The target is a Trm112 family protein from Pseudomonadota.

Target sequence: MDTKHLDMIVCPVTKSPLQHLDSERLAQMNTAIDAGGVHNHAEQSVSESLGEALVTHDGRVIYPIVDGIPILLEEESIDWNQIVE

Starting nanobody (VHH) sequence: QVQLQESGGGLVQAGSSLRLACAATGSDSIPHLMGWYRQAPGKQRGMVAIISSSGRTIYADSVKGRFTISRDNAKNTVYLQMNSLKPEDTATYYCHAVDLIPGDGYYGVAHYWGQGTQVTVSS

The predicted pose of the binder on its target:
Amino acid sequence: MDTKHLDMIVCPVTKSPLQHLDSERLAQMNTAIDAGGVHNHAEQSVSESLGEALVTHDGRVIYPIVDGIPILLEEESIDWNQIVE
Amino acid sequence: QVQLQESGGGLVQAGSSLRLACAATGSDSIPHLMGWYRQAPGKQRGMVAIISSSGRTIYADSVKGRFTISRDNAKNTVYLQMNSLKPEDTATYYCHAVDLIPGDGYYGVAHYWGQGTQVTVSS
């Protein structure tokens, strides 16, 4: 994803700005996805590793990026608490 | 402005197949991500399948092995082949597209939705 306009992209629910999920947290998320315990907001199991993602500044809500396009739908979002709790 | 038009829904018996089509019209730009979402009464809308312009596909676990998404870039059309249909697949199926919004005031992504097509699977 081209990052030069990232500060103009906001969470569709809270309207708060989003940032790239850093590579270390992305790896933690992908480890949890591979283990089979991650669900999105629509309660669907997330079974595909993510190449990139965006996150709210509080670190709580993750939005997947597919082929450089952030989907930015609440139903696709992932709560970070699943990964560390 | 991109417009999405679904077709191919209907009433079928369990075990049957249907093929949905979604034609994208109205712009020189083809949306990069296209796919299908579905919503049954009393449920949240959820992803069924996504396909990118590079051909990458993602499926909901509940449809893997039964549904196949494909894209005909020459016709700006995305298809969902639905095999071995179950009553649980009964829903309104919405075509969806996502692309980045170009311009000076870059604010996020453009979402495009079709009006929906009903799929009903009887036992």

All structures and effects on binding described here are computational predictions, and none is confirmed by experiment.

The first variant changes S to T at position 52 and H to N at position 111 of the binder (each chain is numbered sequentially). S52, in CDR2, hydrogen-bonds to and rests against target D67, while H111, in CDR3, bonds to the backbone of target I71 and contacts L73. When both substitutions are introduced into the starting design, predicted binding is greatly improved, and this variant becomes the parent. T52 keeps the serine's contacts, whereas N111 only grazes target L72 and L73. Binder Y37 gains target E75, binder R56 gains target V66 and D67, and binder L100 leaves target I69. The branched threonine may steady CDR2, but neither substitution is isolated.

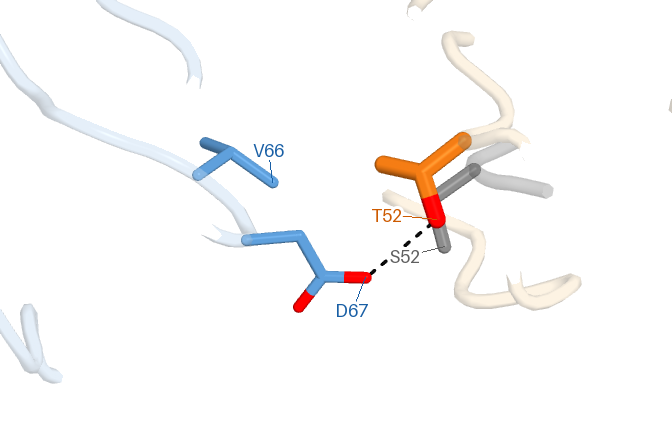
S to T at position 52 beside target V66 and D67, with the old side chain gray, the new one orange and target residues blue. Throughout, dashed lines are the polar contacts of just the one model drawn; the description keeps to bonds found in a majority of the models.

The next variant changes T to R at position 52 and D to T at position 104. T52 bonds to target D67, and D104 has no stable contact. Binding is evaluated for the pair, which is predicted to hurt it severely. No reliable bound arrangement emerges. Arginine could complement an aspartate in charge but may be too long for this site, although position 104 could also contribute.

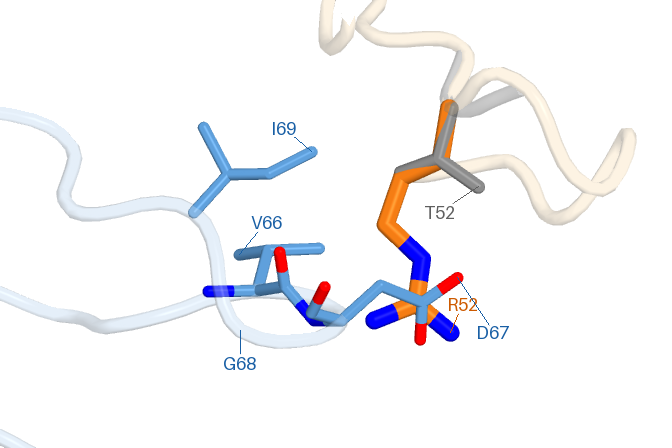
T to R at position 52, overlaid on the parent's pose, with target V66, D67, G68 and I69.

Four substitutions come together: R to Q at position 56, L to F at 100, I to H at 101 and D to M at 104. R56 contacts target V66 and forms a salt bridge with D67, L100 skims target G68 and P70, and the other two lack steady contacts. As modelled, this variant may well bind as tightly as the parent, which is retained. F100 lies against target G68, I69 and P70, and binder Y106 gains a backbone hydrogen bond to target M8 and contact with V10. Q56 only brushes V66 and D67, so gains in CDR3 may offset losses in CDR2.

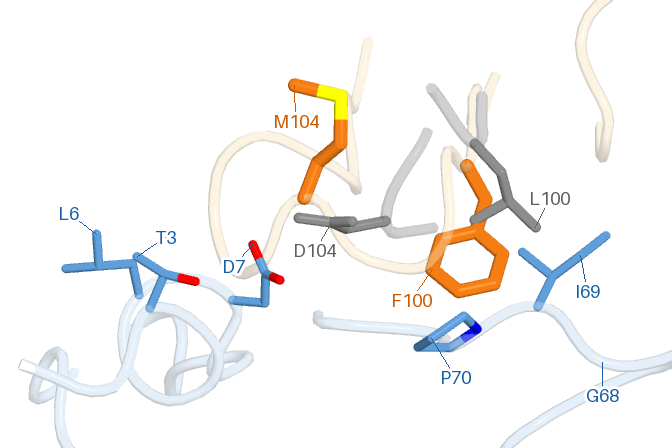
L to F at position 100 and D to M at 104, with target T3, L6, D7, G68, I69 and P70.

Another variant changes I to V at position 58 and Y to M at position 107. I58 rests on target E48 and V66, and Y107 grazes target M8. When these are introduced into the parent, predicted binding is weakened. V58 scarcely reaches E48 and V66, and M107 only skims target H5 and I9. Binder T52 gains target I69, but binder R56 loses its packing and salt bridge with D67. A looser CDR2 is a plausible cause.

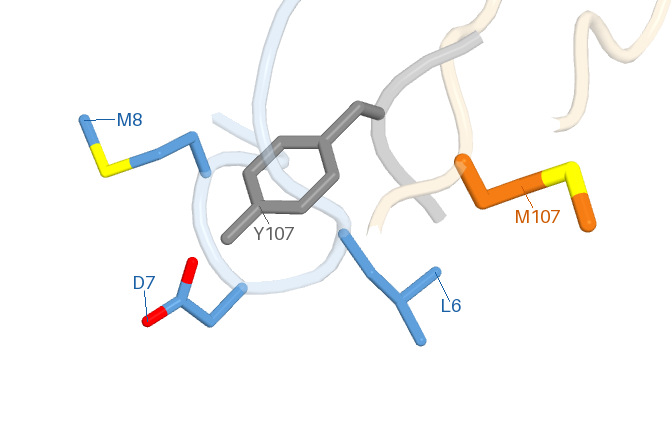
Y to M at position 107, with target L6, D7 and M8.

H to K at position 96 replaces a CDR3 residue lying against target L73. Binding is evaluated for this substitution, which is predicted to hurt it greatly. K96 keeps L73 and adds a salt bridge to target E75, but the binder shifts. Binder H32 and L33 gain target P70 and L73, respectively, while L33 loses target I69 and binder Y37 loses both L73 and its hydrogen bond to target E76. The new charge pair apparently cannot repay the disruption.

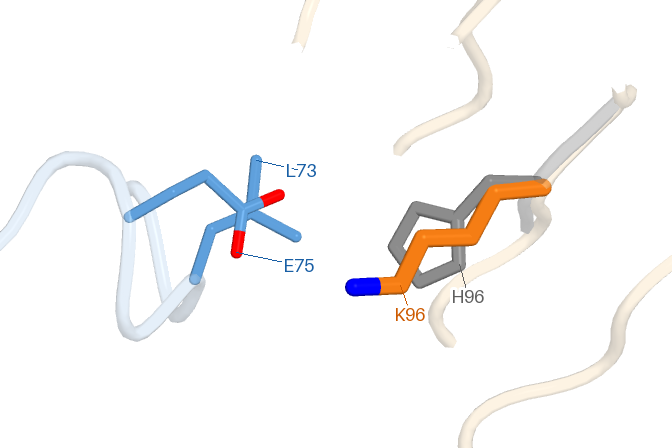
H to K at position 96, with target L73 and E75 and the parent overlaid on the new pose.

A CDR3 variant changes L to D at position 100, Y to N at both 106 and 107, and N to S at 111. The original contacts are all light: L100 with target G68 and P70, both tyrosines with target M8, and N111 with target L72 and L73. By prediction, this variant may well bind far less tightly than the parent. It cannot be placed reliably on the target. Exchanging so much hydrophobic surface for small polar groups may undermine the loop's shape or fit.

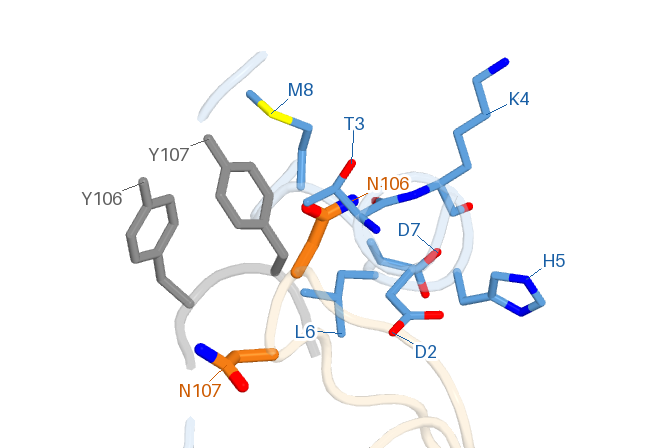
Y to N at positions 106 and 107, overlaid on the parent's pose, with target D2 through M8.

G to Y at position 103 alters a CDR3 residue with no steady target contact. When it is introduced into the parent, predicted binding is essentially unchanged, and the glycine is kept. Y103 also finds no partner, although binder L100 gains target I69 and binder Y106 gains target D7. This part of the loop seems to have room for bulk.

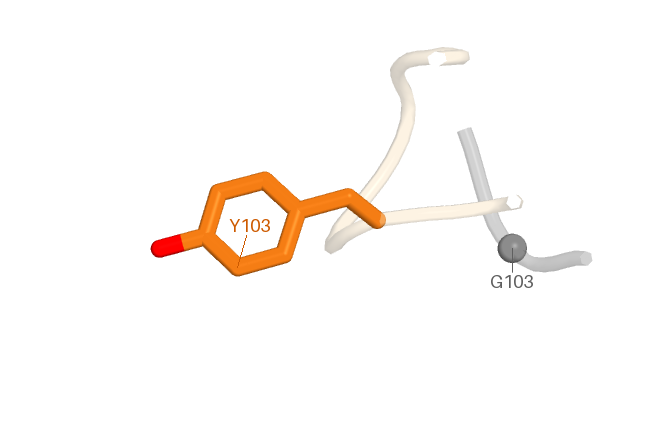
G to Y at position 103, with the parent overlaid on the new pose and no target residue nearby.

S to N at position 54 replaces a CDR2 serine hydrogen-bonded to target D67. Binding is evaluated for this substitution, which is predicted neither to help nor to hurt and is not adopted. N54 makes only glancing contact with D67. The serine's bond therefore appears dispensable, perhaps because binder T52 and R56 also hold that aspartate.

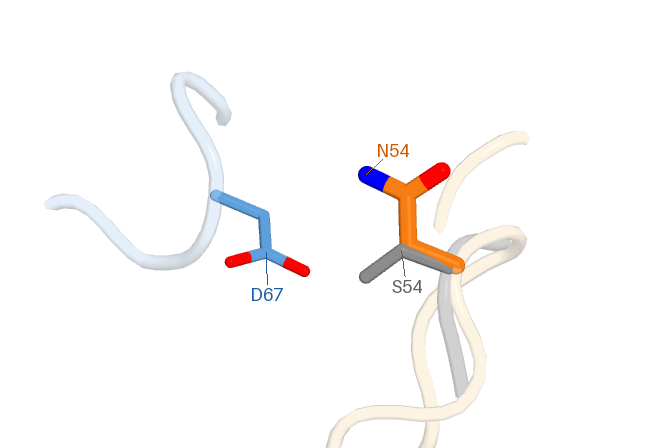
S to N at position 54, with target D67.

The next pair is Y to W at position 106 and N to Y at position 111. Y106 brushes target M8, and N111 brushes target L72 and L73. As modelled, this variant may well bind much less tightly than the parent. W106 settles against target H5 and M8, and Y111 contacts L72 and bonds to the backbone of target P70. However, binder L33 loses target I71 and binder V109 loses L72, suggesting that the larger rings engage at the expense of existing packing.

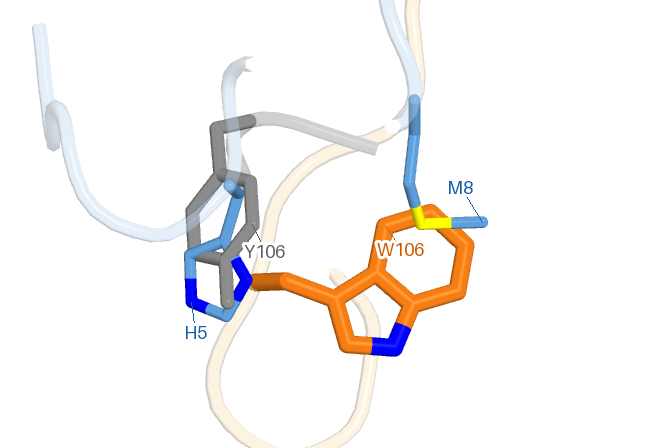
Y to W at position 106, with target H5 and M8 and the parent overlaid on the new pose.

P to K at position 102 changes a CDR3 residue without a stable target partner. When it is introduced into the parent, computed binding stays about the same, and the parent stands. K102 likewise makes no lasting contact, so neither the proline's rigidity nor the added charge seems to matter much.

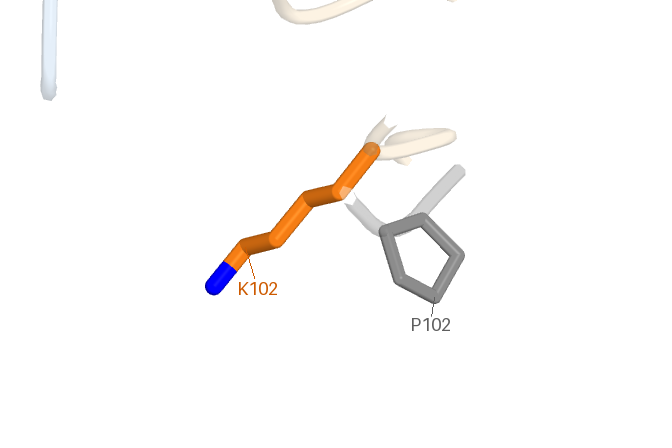
P to K at position 102, with no target residue close enough to draw.

Another variant combines P to L at position 31, R to K at 56, P to K at 102 and A to S at 110. Only R56 steadily engages the target, contacting V66 and forming a salt bridge with D67. Binding is evaluated for the set, which is predicted to help, and all four pass into the new parent. K56 lies against V66 and D67 without the salt bridge, and the other three remain unengaged. Binder T52 gains target I69 and binder Y107 gains target I9, while binder L33 loses target I71. The loops may seat better, but no single substitution can be credited.

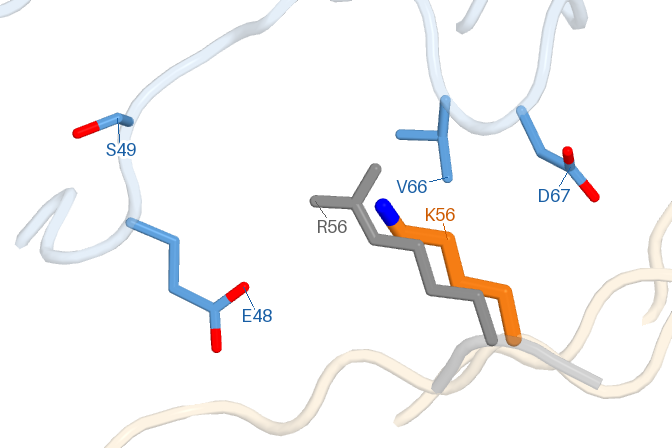
R to K at position 56, with target E48, S49, V66 and D67.

Across CDR1 and CDR2, a variant changes H to K at position 32, L to N at 33, T to S at 52 and I to V at 58. H32, L33 and T52 all touch target I69, T52 also bonds to target D67, and I58 contacts target V66. By prediction, this variant may well bind far less tightly than the parent. The replaced positions keep their partners, except that S52 loses I69. Binder I50 and K56 also lose V66, and binder Y37 loses target E75. Thinner hydrophobic cover over V66 and I69 is a likely cause.

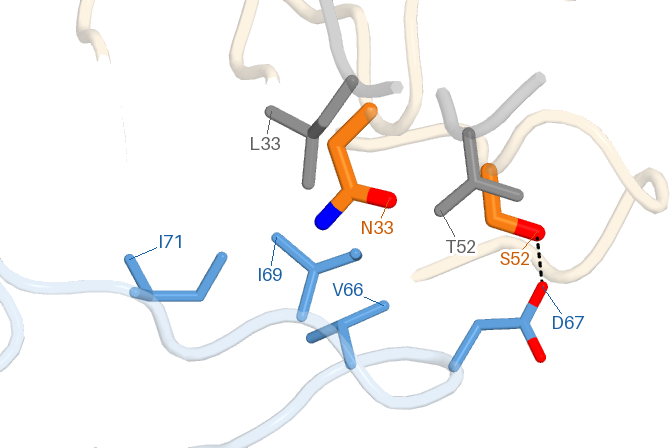
T to S at position 52 and L to N at 33, with target V66, D67, I69 and I71.

Y to T at position 106 replaces a CDR3 ring that skims target H5 and M8. When it is introduced into the parent, predicted binding is improved, and the substitution is carried forward. T106 has no steady contact, and binder Y107 loses target M1 and I9. The contacts do not explain the gain.

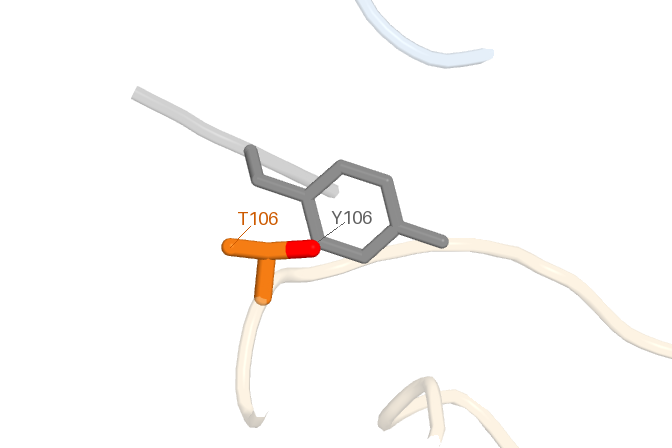
Y to T at position 106, with the parent overlaid on the new pose and no target residue nearby.

L to G at position 100 removes a side chain that now rests on target I69. Binding is evaluated for this substitution, which is predicted to hurt it severely. G100 has no stable contact, although binder L33 gains target I71 and binder N111 gains target L73 and a bond to the backbone of L72. The penalty probably reflects lost hydrophobic packing, a more flexible CDR3, or both.

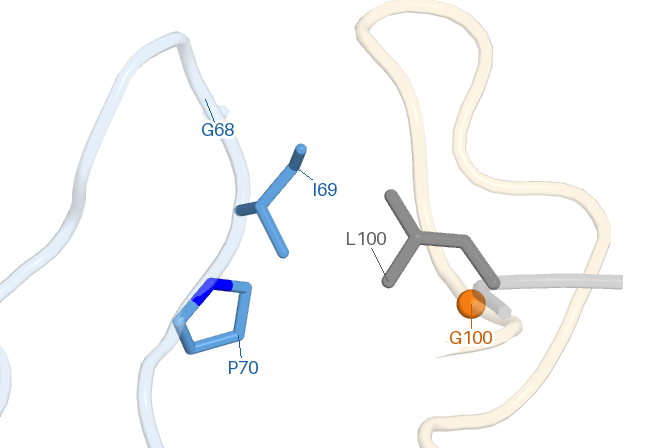
L to G at position 100, with target G68, I69 and P70.

The next variant changes S to F at position 29 and T to S at position 52. S29, in CDR1, has no steady partner, whereas T52 bonds to target D67 and touches I69. As modelled, this variant may well bind much less tightly than the parent. F29 stays unengaged, and S52 keeps D67 but loses I69. Binder Q44 and K56 lose target A42 and V66, respectively, while binder L33 gains target I71. The threonine methyl group appears to matter, though an effect of F29 cannot be excluded.

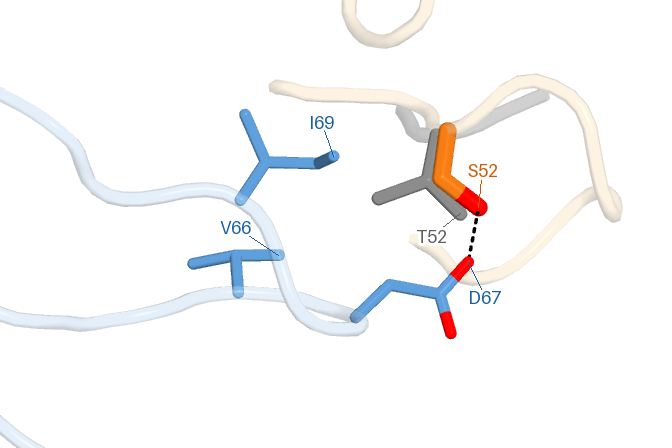
T to S at position 52, with target V66, D67 and I69.

Another set comprises H to Y at position 32, T to D at 52, I to V at 58 and H to V at 96. The original residues contact, in order, target I69, D67 with I69, V66 and L73. When the set is introduced into the parent, predicted binding is greatly weakened. The binder shifts, with Y32 reaching target M1, P70 and L72 and both valines keeping their partners. D52 only grazes I69, and hydrogen bonds are lost from binder S54 to D67 and from binder M47 to target Q44. Repulsion between binder D52 and target D67 may contribute.

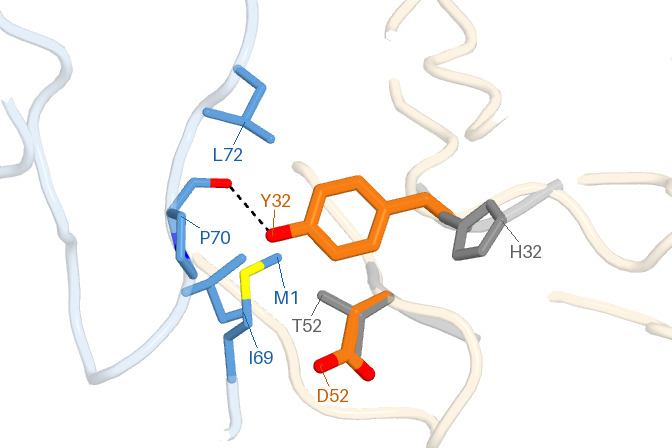
H to Y at position 32 and T to D at 52, with target M1, I69, P70 and L72 and the parent overlaid on the new pose.

D to L at position 99 alters a CDR3 residue lacking steady target contact. Binding is evaluated for this substitution, which is predicted to hurt it. L99 is also unengaged, but binder Y107 trades target M8 for M1 and I9. The aspartate may act indirectly by shaping the loop.

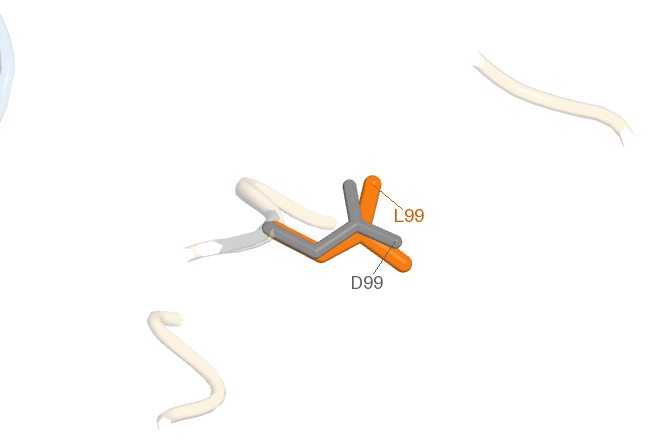
D to L at position 99, with no target residue close enough to draw.

A variant spanning all three CDRs changes H to I at position 32, S to H at 54, L to F at 100 and Y to N at 107. H32 and L100 contact target I69, S54 bonds to target D67, and Y107 rests on target H5 and M8. By prediction, it may well bind far less tightly than the parent. I32 keeps I69, but F100 and binder V98 lose it. H54 merely brushes D67, and N107 skims target T3, K4, H5 and I9. Several losses probably add up, since an earlier combination tolerates F100.

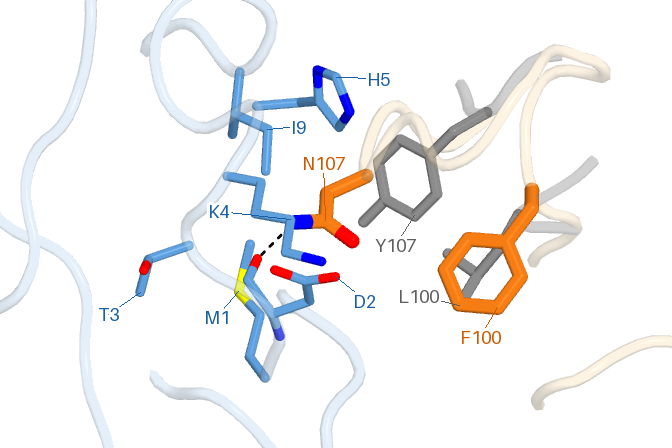
Y to N at position 107 and L to F at 100, with target M1 through H5 and I9 and the parent overlaid on the new pose.

T to H at position 52 replaces the residue that bonds to target D67 and touches I69. When it is introduced into the parent, predicted binding is greatly weakened. The complex has no dependable modelled arrangement. As suspected for arginine, the side chain may be too large to fit beside D67 and I69.

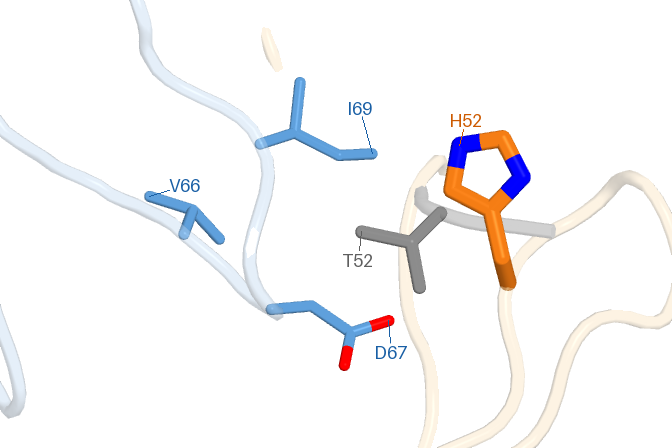
T to H at position 52, with target V66, D67 and I69.

The best design overall carries P to L at position 31, S to T at 52, R to K at 56, P to K at 102, Y to T at 106, A to S at 110 and H to N at 111. Its interface is modelled with confidence, and its predicted binding is far better than that of the starting design.

Final sequence: QVQLQESGGGLVQAGSSLRLACAATGSDSILHLMGWYRQAPGKQRGMVAIITSSGKTIYADSVKGRFTISRDNAKNTVYLQMNSLKPEDTATYYCHAVDLIKGDGTYGVSNYWGQGTQVTVSS

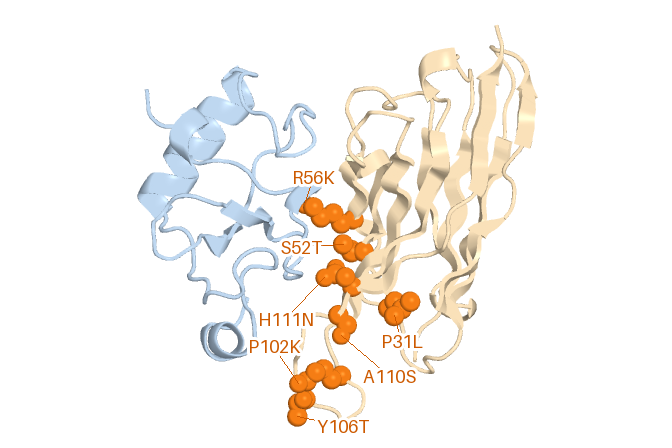
The final complex, with the target pale blue, the binder pale orange and side chains that differ from the start as orange spheres.

The predictions favor a binder that closely surrounds the target loop containing V66, D67 and I69. Threonine is the preferred residue among those tried at binder position 52, probably because it offers a hydroxyl to D67 and a methyl to I69 in little space. Binder H32, L33, V98 and L100 also cover I69, and position 100 appears to need a substantial hydrophobic side chain. Binder I50, K56 and I58 cover V66. Every variant with valine at 58 fares worse, although none isolates it.

A second patch, largely framework, holds target L73, E75 and E76. Binder Y37, H96 and W113 place rings against L73, Y37 hydrogen-bonds to E76, and binder R45 pairs with E75. At the edges, binder M47, D61 and K64 make polar contacts with target Q44, S47 and E48, while binder Y107 and V109 supply hydrophobic surface to target H5, M8, I9, P70 and L72. The framework roles rest on modelled contacts alone, since those positions are never varied.

The predictions tolerate asparagine at binder position 54, lysine at 102 and tyrosine at 103, and prefer threonine to tyrosine at 106. They disfavor variants with bulk or charge at 52, lysine at 96, leucine at 99, glycine at 100, or larger rings at 106 and 111 together. Above all, they favor preserving the existing fit over adding a salt bridge or aromatic contact that displaces it.